Biochemist: The target is small ribosomal subunit protein uS9 from Planctomycetota: MVAVKKDKINGDALGTGRRKSSIARVRVRAGSGKVTINRKPLEAYFVNDQDREAIVQTLESCSVREAVDVLVRVHGGGTTGQAGAVRMGLARALVSFNEEHFHTLRDGDFLTRDSRMKERKKPGLRGARRGVQFSKR

Our starting nanobody, numbered sequentially along its chain, is: QVQLQESGGGLVQAGGSLRLSCAASGSISNIVYMGWYRQAPGKEREFVAAILSGGFLNYADSVKGRFTISRDNAKNTVYLQMNSLKPEDTAVYYCAVIVYLGKSILYWGQGTQVTVSS

In silico complex, binder last:
């Protein structure tokens, strides 16, 4: 269950996301598709296409890419961790924006698939489990 | 499957008022967002006002205090009362509606012209 959280004064939909040491606080309000990260446009802050695409696709899955503005404060960690934190915070804010988005965001088959399947093995994911990485296809 | 019909546009002198309407029909049992946008020639479409889930109202800074958005749930109609109009408000005004039909779908109206003369 994702907590629904809105700013009591303006009704901005709020979401917080974390990834590694990165923390993102995301606000969503009605608007025209402007995404601002730490006072910079999305494209200026996240130069890596995959980081930007993940954020844009989250908005598009809820059909709000052109209907909301997104404001983000993010800190800590590197760029990849920050993008992950932002994506998580945005998804939570979109549920706060409209609770019906929960089903779309949870049921989205094929998270952005892409190419990041060859992520290096993370230290904390290899334990005594048969950490056989995801089976080959 | 959703039709949006805007009305209420026209020519008005600066300082005047207009009231826009957008009536939604079709597969509309779960409207979760109703808003107004505008686009002047040669410019990008910009946000004007919206009613969000939960009844929260959002306004662009350029229209706060002059424009009021409201809705009539029985008629599935959203209104934009525009007071103290300025020439800079001249644009085609579009209604936008998000309907939840197993997923959220954004619909746009065809637009209504508002022209504010000096």
């Amino acid at each position: 269950m994702v907590a629904v959280k809105k700013d009591k004064i303006n009704g901005d939909a709020l979401g917080t996301g974390r990834r590694k040491s990165s923390i993102a606080r995301v606000r969503v309000r009605a608007g025209s598709g402007k995404v601002t990260i730490n006072r910079k446009p999305l494209e200026a802050y996240f130069v890596n296409d995959q980081d930007r695409e993940a954020i844009v696709q989250t908005l598009e899955s809820c059909s709000v890419r052109e209907a909301v503005d997104v404001l983000v404060r993010v800190h800590g960690g590197g760029t990849t961790g920050q993008a992950g934190a932002v994506r998580m915070g945005l998804a939570r804010a979109l549920v706060s924006f409209n609770e019906e988005h929960f089903h779309t965001l949870r049921d989205g088959d094929f998270l952005t698939r892409d190419s990041r399947m060859k992520e290096r093995k993370k230290p904390g994911l290899r334990g005594a489990r048969r950490g056989v990485q995801f089976s080959k296809r | 499957q959703v039709q949006l019909q805007e009305s209420g546009g026209g020519l008005v002198q600066a300082g005047g008022s207009l009231r826009l309407s957008c009536a939604a029909s079709g597969s509309i049992s779960n409207i979760v967002y109703m808003g107004w946008y505008r686009q002047a020639p040669g410019k990008e479409r910009e946000f004007v006002a919206a009613i969000l889930s939960g009844g929260f109202l959002n306004y662009a800074d350029s229209v706060k205090g002059r424009f009021t958005i409201s809705r009539d749930n029985a008629k599935n109609t959203v209104y934009l009362q525009m007071n103290s109009l300025k020439p800079e408000d001249t644009a085609v005004y579009y209604c936008a509606v998000i309907v939840y039909l197993g997923k959220s779908i954004l619909y746009w109206g065809q637009g209504t012209q508002v022209t504010v003369s000096s």

Structural biologist: All structures and binding outcomes here are predictions from computed interfaces, not measurements.

Biochemist: What happens with the nanobody mutations N30→G/G102→R/S104→Y?

Structural biologist: N30 in CDR1 and G102 in CDR3 graze target E100 and T104, respectively. S104, also in CDR3, packs against target C62 and hydrogen-bonds to S63 and H101. Predicted affinity decreases sharply, and no reliable pose emerges. Tyrosine may crowd the serine's site, though any mutation could contribute.

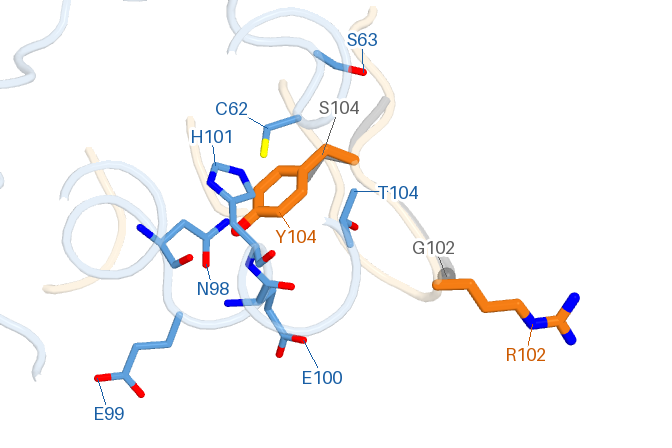
S104→Y/G102→R laid onto the earlier pose near target C62, S63, H101 and T104, with old side chains gray, new ones orange and target residues blue. Only one of the repeated predictions is pictured each time, with dashes for its possible hydrogen bonds; the text goes by what most predictions agree on, which may be fewer bonds.

Biochemist: How about N58→W/I105→V/L106→Q?

Structural biologist: N58 in CDR2 rests on target A30 and hydrogen-bonds to its backbone, while the two CDR3 residues brush target S63. This is a much poorer predicted binder, with no dependable placement. Tryptophan may be unable to reproduce that bond.

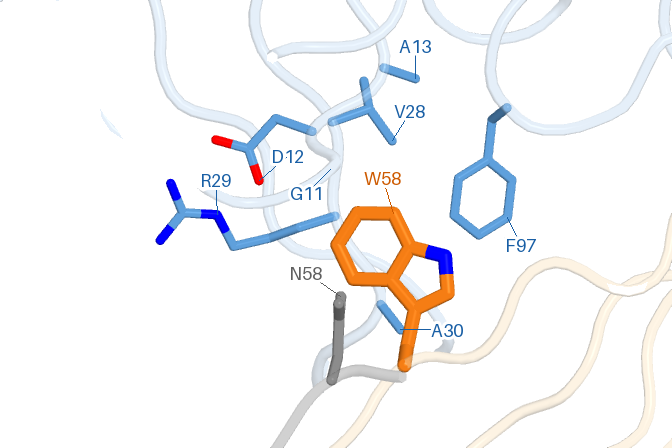
N58→W near target R29 and A30.

Biochemist: And L52→D/S53→G/S104→Y?

Structural biologist: In CDR2, L52 packs against target F97 and S53 skims K6, F97 and N98. S104 bonds to target S63 and H101. The design badly underperforms in silico, leaving its pose uncertain. Charge beside a phenyl ring could hurt, as could bulk at 104.

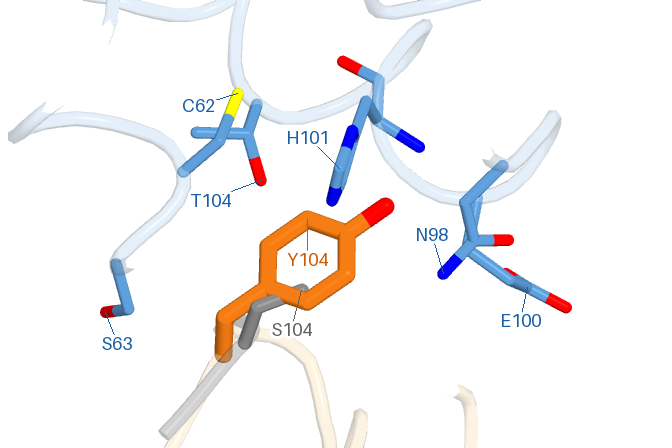
S104→Y laid onto the earlier pose beside target C62, S63 and H101.

Biochemist: What does S104→E/I105→R do?

Structural biologist: It replaces the serine bonded to target H101 and an isoleucine grazing target S63. The pair is predicted to diminish binding greatly, and no clear complex forms. Long, charged side chains may fit poorly here.

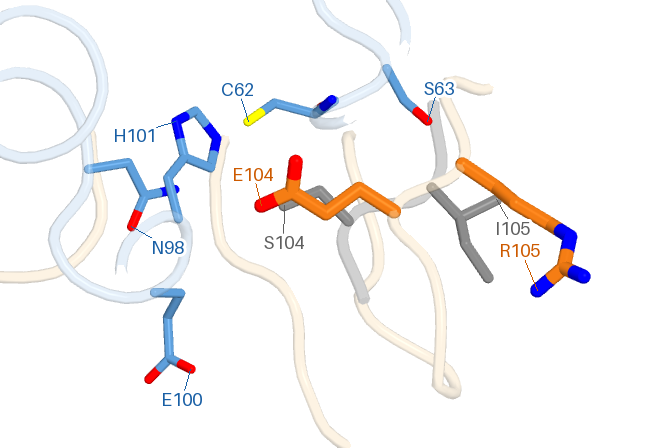
S104→E/I105→R near target C62, S63 and H101.

Biochemist: Next is L52→D/Y100→I.

Structural biologist: L52 meets target F97, and Y100 in CDR3 lies against target E100. We expect a far weaker binder, with no trustworthy pose. Both packing contacts could suffer.

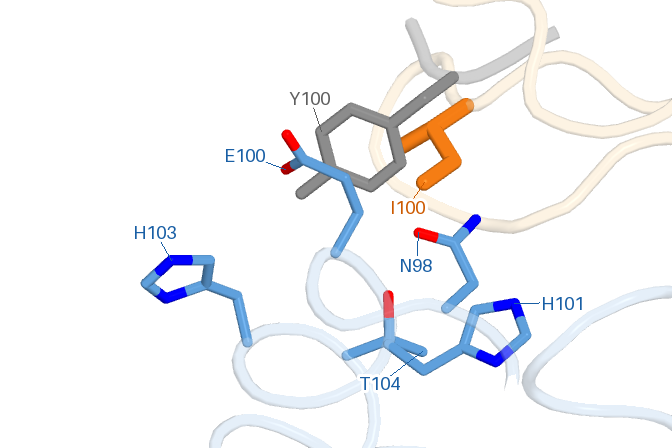
Y100→I laid onto the earlier pose near target E100 and H101.

Biochemist: What about Y33→I/N58→G?

Structural biologist: Y33 in CDR1 packs against target A30, A67 and F97 and hydrogen-bonds to the A67 backbone. N58 bonds to target A30. Predicted affinity decreases steeply, and the orientation is unresolved. Neither new side chain can hydrogen-bond, which may explain it.

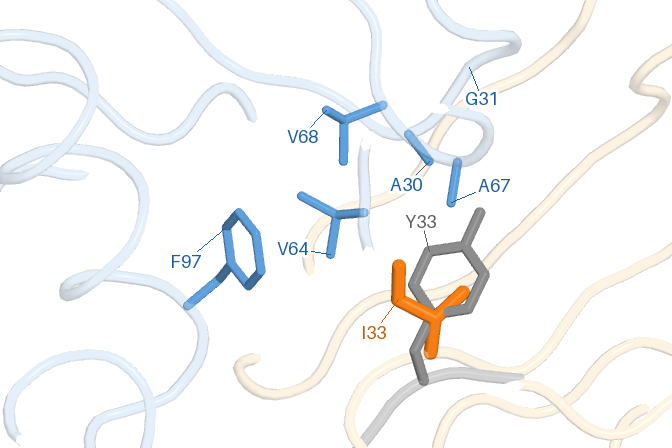
Y33→I near target A30, A67 and F97.

Biochemist: How does V32→Q/L52→V/F56→L fare?

Structural biologist: V32 in CDR1 touches target N98, L52 touches F97, and F56 in CDR2 covers target K6 and G11. It is a poorer predicted binder. V52 and L56 keep those partners, while Q32 adds a backbone hydrogen bond to N98 and packing on target E100. However, binder S104 loses its bond to target H101, and framework Y37 leaves target S32. Those losses may outweigh the gains.

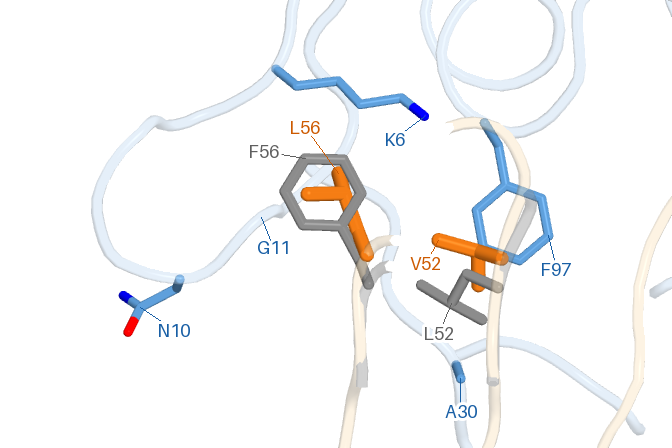
F56→L/L52→V near target K6, G11 and F97.

Biochemist: And just S53→G/S104→Y?

Structural biologist: S53 only skims the target, whereas S104 bonds to target S63 and H101. The design underperforms heavily in silico, without a credible pose. Suspicion of tyrosine at 104 grows, although glycine could also loosen CDR2.

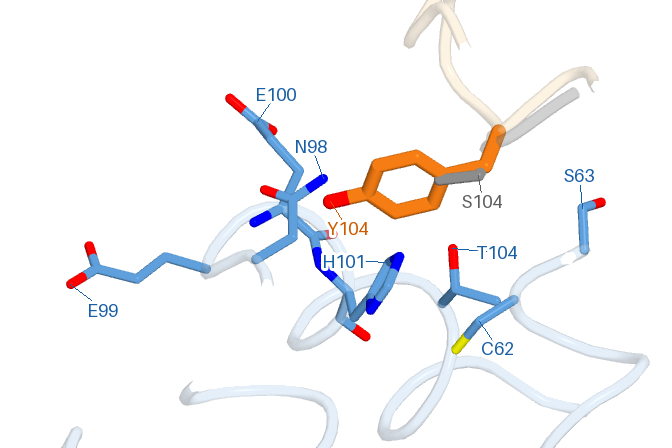
S104→Y laid onto the earlier pose near target C62, S63 and H101.

Biochemist: What comes of N30→G/L52→A/F56→I?

Structural biologist: N30 grazes target E100, L52 meets F97, and F56 covers K6 and G11. These mutations are predicted to diminish binding severely, leaving no settled arrangement. Shrinking both CDR2 side chains may remove too much packing.

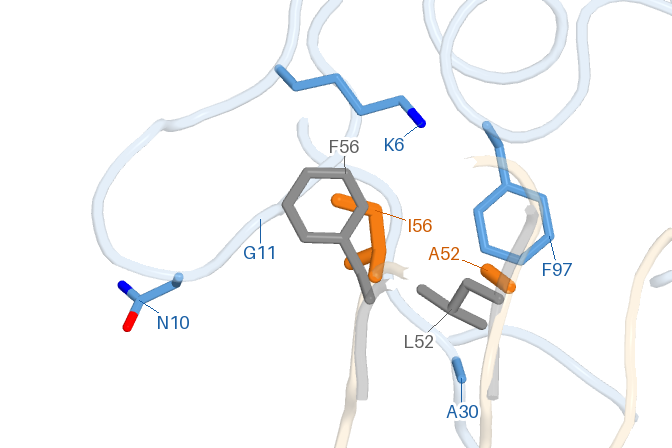
F56→I/L52→A near target K6, G11 and F97.

Biochemist: Then L52→D/I105→T?

Structural biologist: The leucine packs against target F97, and the isoleucine brushes target S63. A much weaker binder is expected, and its placement is unclear. Since I105 makes so little contact, aspartate beside F97 is the likelier cause.

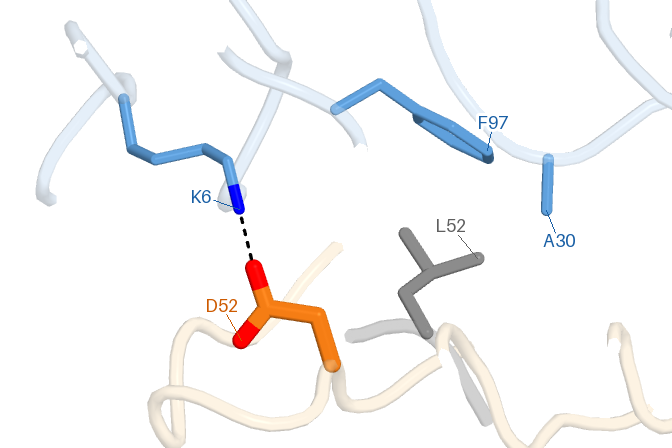
L52→D near target K6, A30 and F97.

Biochemist: What is the prediction for Y33→P/G102→V?

Structural biologist: Y33 spans target A30, A67 and F97, while G102 grazes target T104. Predicted affinity decreases drastically, with no reliable pose. Proline lacks tyrosine's reach and hydroxyl, and either mutation could distort its loop.

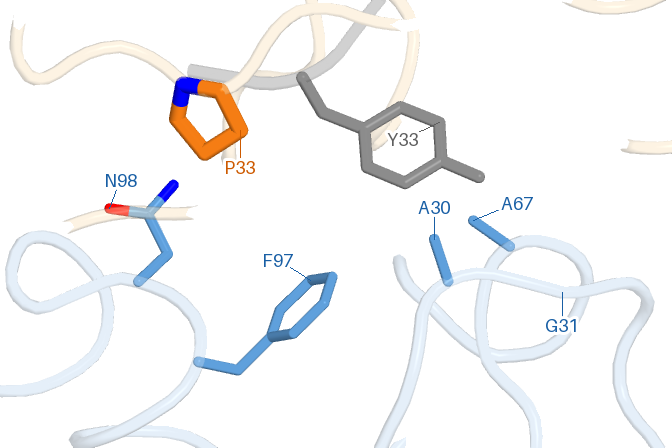
Y33→P near target A30, A67 and F97.

Biochemist: How about L52→H/S53→D/Y100→W?

Structural biologist: L52 and, faintly, S53 touch target F97, while Y100 rests on target E100. This is a far poorer predicted binder. Without a dependable complex, the contacts cannot explain why.

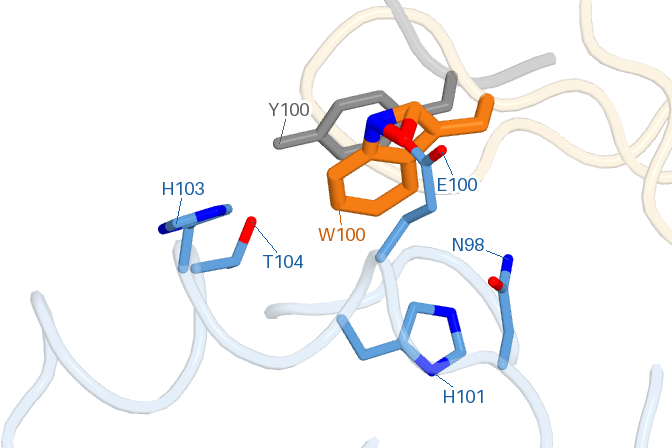
Y100→W near target E100 and H101.

Biochemist: And L52→Y/Y100→L?

Structural biologist: The old residues pack against target F97 and E100, respectively. The pair greatly underperforms in silico and yields no clear pose. Every replacement of Y100 so far accompanies a large drop, but always alongside a mutation at 52, so the cause stays open.

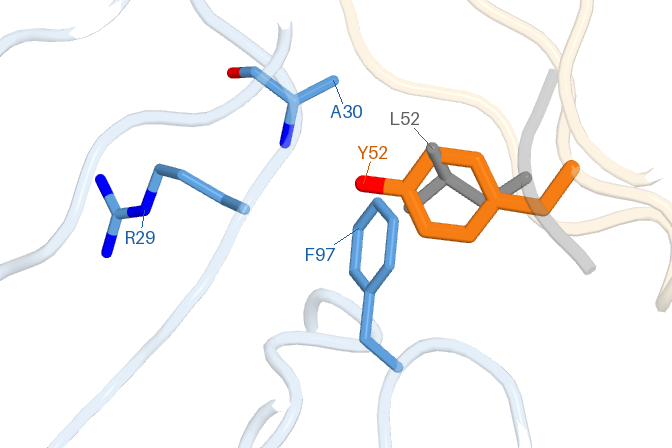
L52→Y laid onto the earlier pose near target R29, A30 and F97.

Biochemist: What happens with V32→L/Y33→W/F56→L?

Structural biologist: V32 touches target N98, Y33 bonds to the A67 backbone, and F56 covers K6 and G11. We expect a much weaker binder, with its orientation in doubt. Tryptophan is aromatic but lacks the hydroxyl, so that bond may be lost.

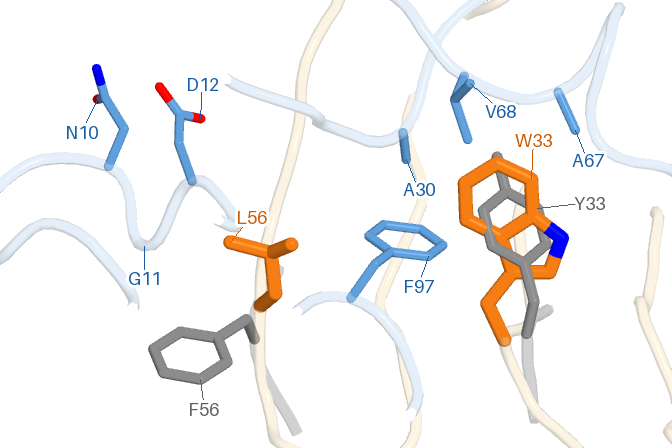
Y33→W/F56→L near target G11, A30, A67 and F97.

Biochemist: What about F56→Y/I98→F?

Structural biologist: F56 covers target K6 and G11, and I98 in CDR3 only skims target S63, V64 and A67. Predicted affinity increases, and this design becomes the incumbent. F98 packs against target V64, A67 and F97, while Y56 retains G11. Binder V32 gains packing on target F97, Y100 reaches target H101, and N58 bonds to the target N10 backbone. Binder Y37 and S104 lose their bonds to target A67 and S63, respectively. The larger ring at 98 plausibly fills a hydrophobic patch, though the two mutations are not separated.

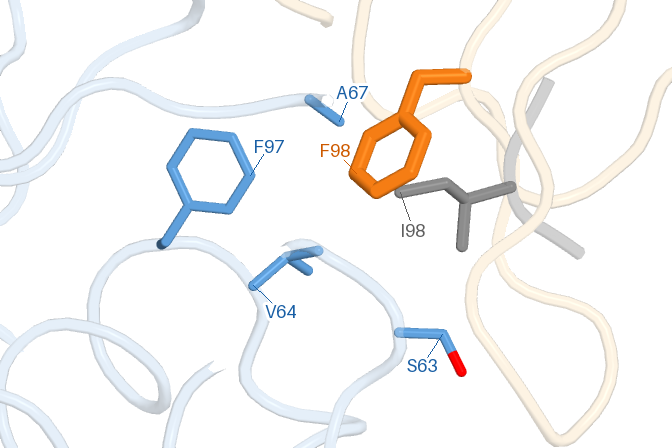
I98→F near target V64, A67 and F97.

Biochemist: On that incumbent, what does N30→G/L52→Y/V99→I do?

Structural biologist: Here L52 merely brushes target A30, and neither N30 nor V99 in CDR3 makes lasting contact. The mutations are predicted to boost binding greatly, and all three carry forward. Y52 packs against target A30 and F97 and hydrogen-bonds to the A30 backbone. Binder N58 gives up its N10 bond and A30 packing, and Y100 leaves target H101. G30 and I99 still make no steady contact, so Y52 is the likeliest contributor. Its different showing in L52→Y/Y100→L may reflect the loss of Y100 there, or the presence of Y56 and F98 here.

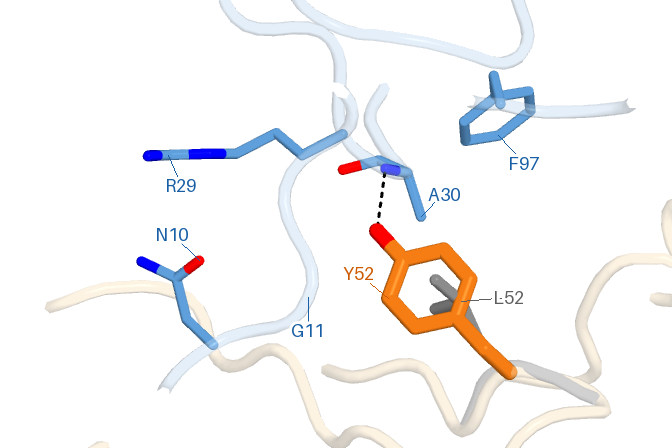
L52→Y near target R29, A30 and F97.

Biochemist: And Y33→W/Y52→N/L57→K?

Structural biologist: Both tyrosines pack against target A30 and F97, with Y33 bonding to the A67 backbone and Y52 to that of A30. L57 in CDR2 grazes target N10. The design is a far poorer predicted binder than the incumbent, with no trustworthy pose. Replacing both tyrosines probably disrupts their shared patch.

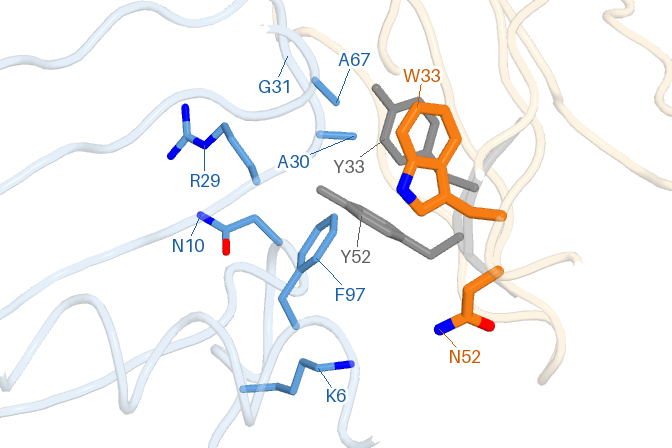
Y33→W/Y52→N near target A30, A67 and F97.

Biochemist: Which design is best overall?

Structural biologist: The one carrying N30→G/L52→Y/F56→Y/I98→F/V99→I. It has a confidently modelled interface and far outperforms the start in silico: QVQLQESGGGLVQAGGSLRLSCAASGSISGIVYMGWYRQAPGKEREFVAAIYSGGYLNYADSVKGRFTISRDNAKNTVYLQMNSLKPEDTAVYYCAVFIYLGKSILYWGQGTQVTVSS

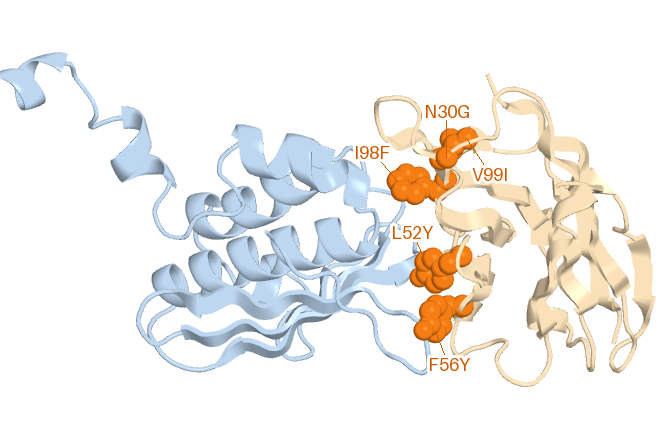
The whole final complex, with the target pale blue, the binder pale orange and side chains that differ from the start as orange spheres.

Biochemist: So what does this target want from a binder?

Structural biologist: The predictions favor aromatic rings around the hydrophobic surface of target A30, V64, A67 and F97. That means phenylalanine at binder position 98 and tyrosines at 33 and 52, which combine packing with hydrogen bonds to the target backbone. Binder N58 and framework Y37 add bonds to the backbone of target A30 and G31, with framework F47 packing alongside.

At the edges, they favor binder V32 against target F97 and N98, Y56 along the target loop from K8 to G11, and Y100 against target E100. Position 104 appears to suit a small polar serine, which bonds to target H101 and the C62 backbone.

They disfavor replacing Y33 or Y100, small or charged residues at 52, and bulk or charge at 104. Every design combines mutations, so these preferences for individual positions remain inferences.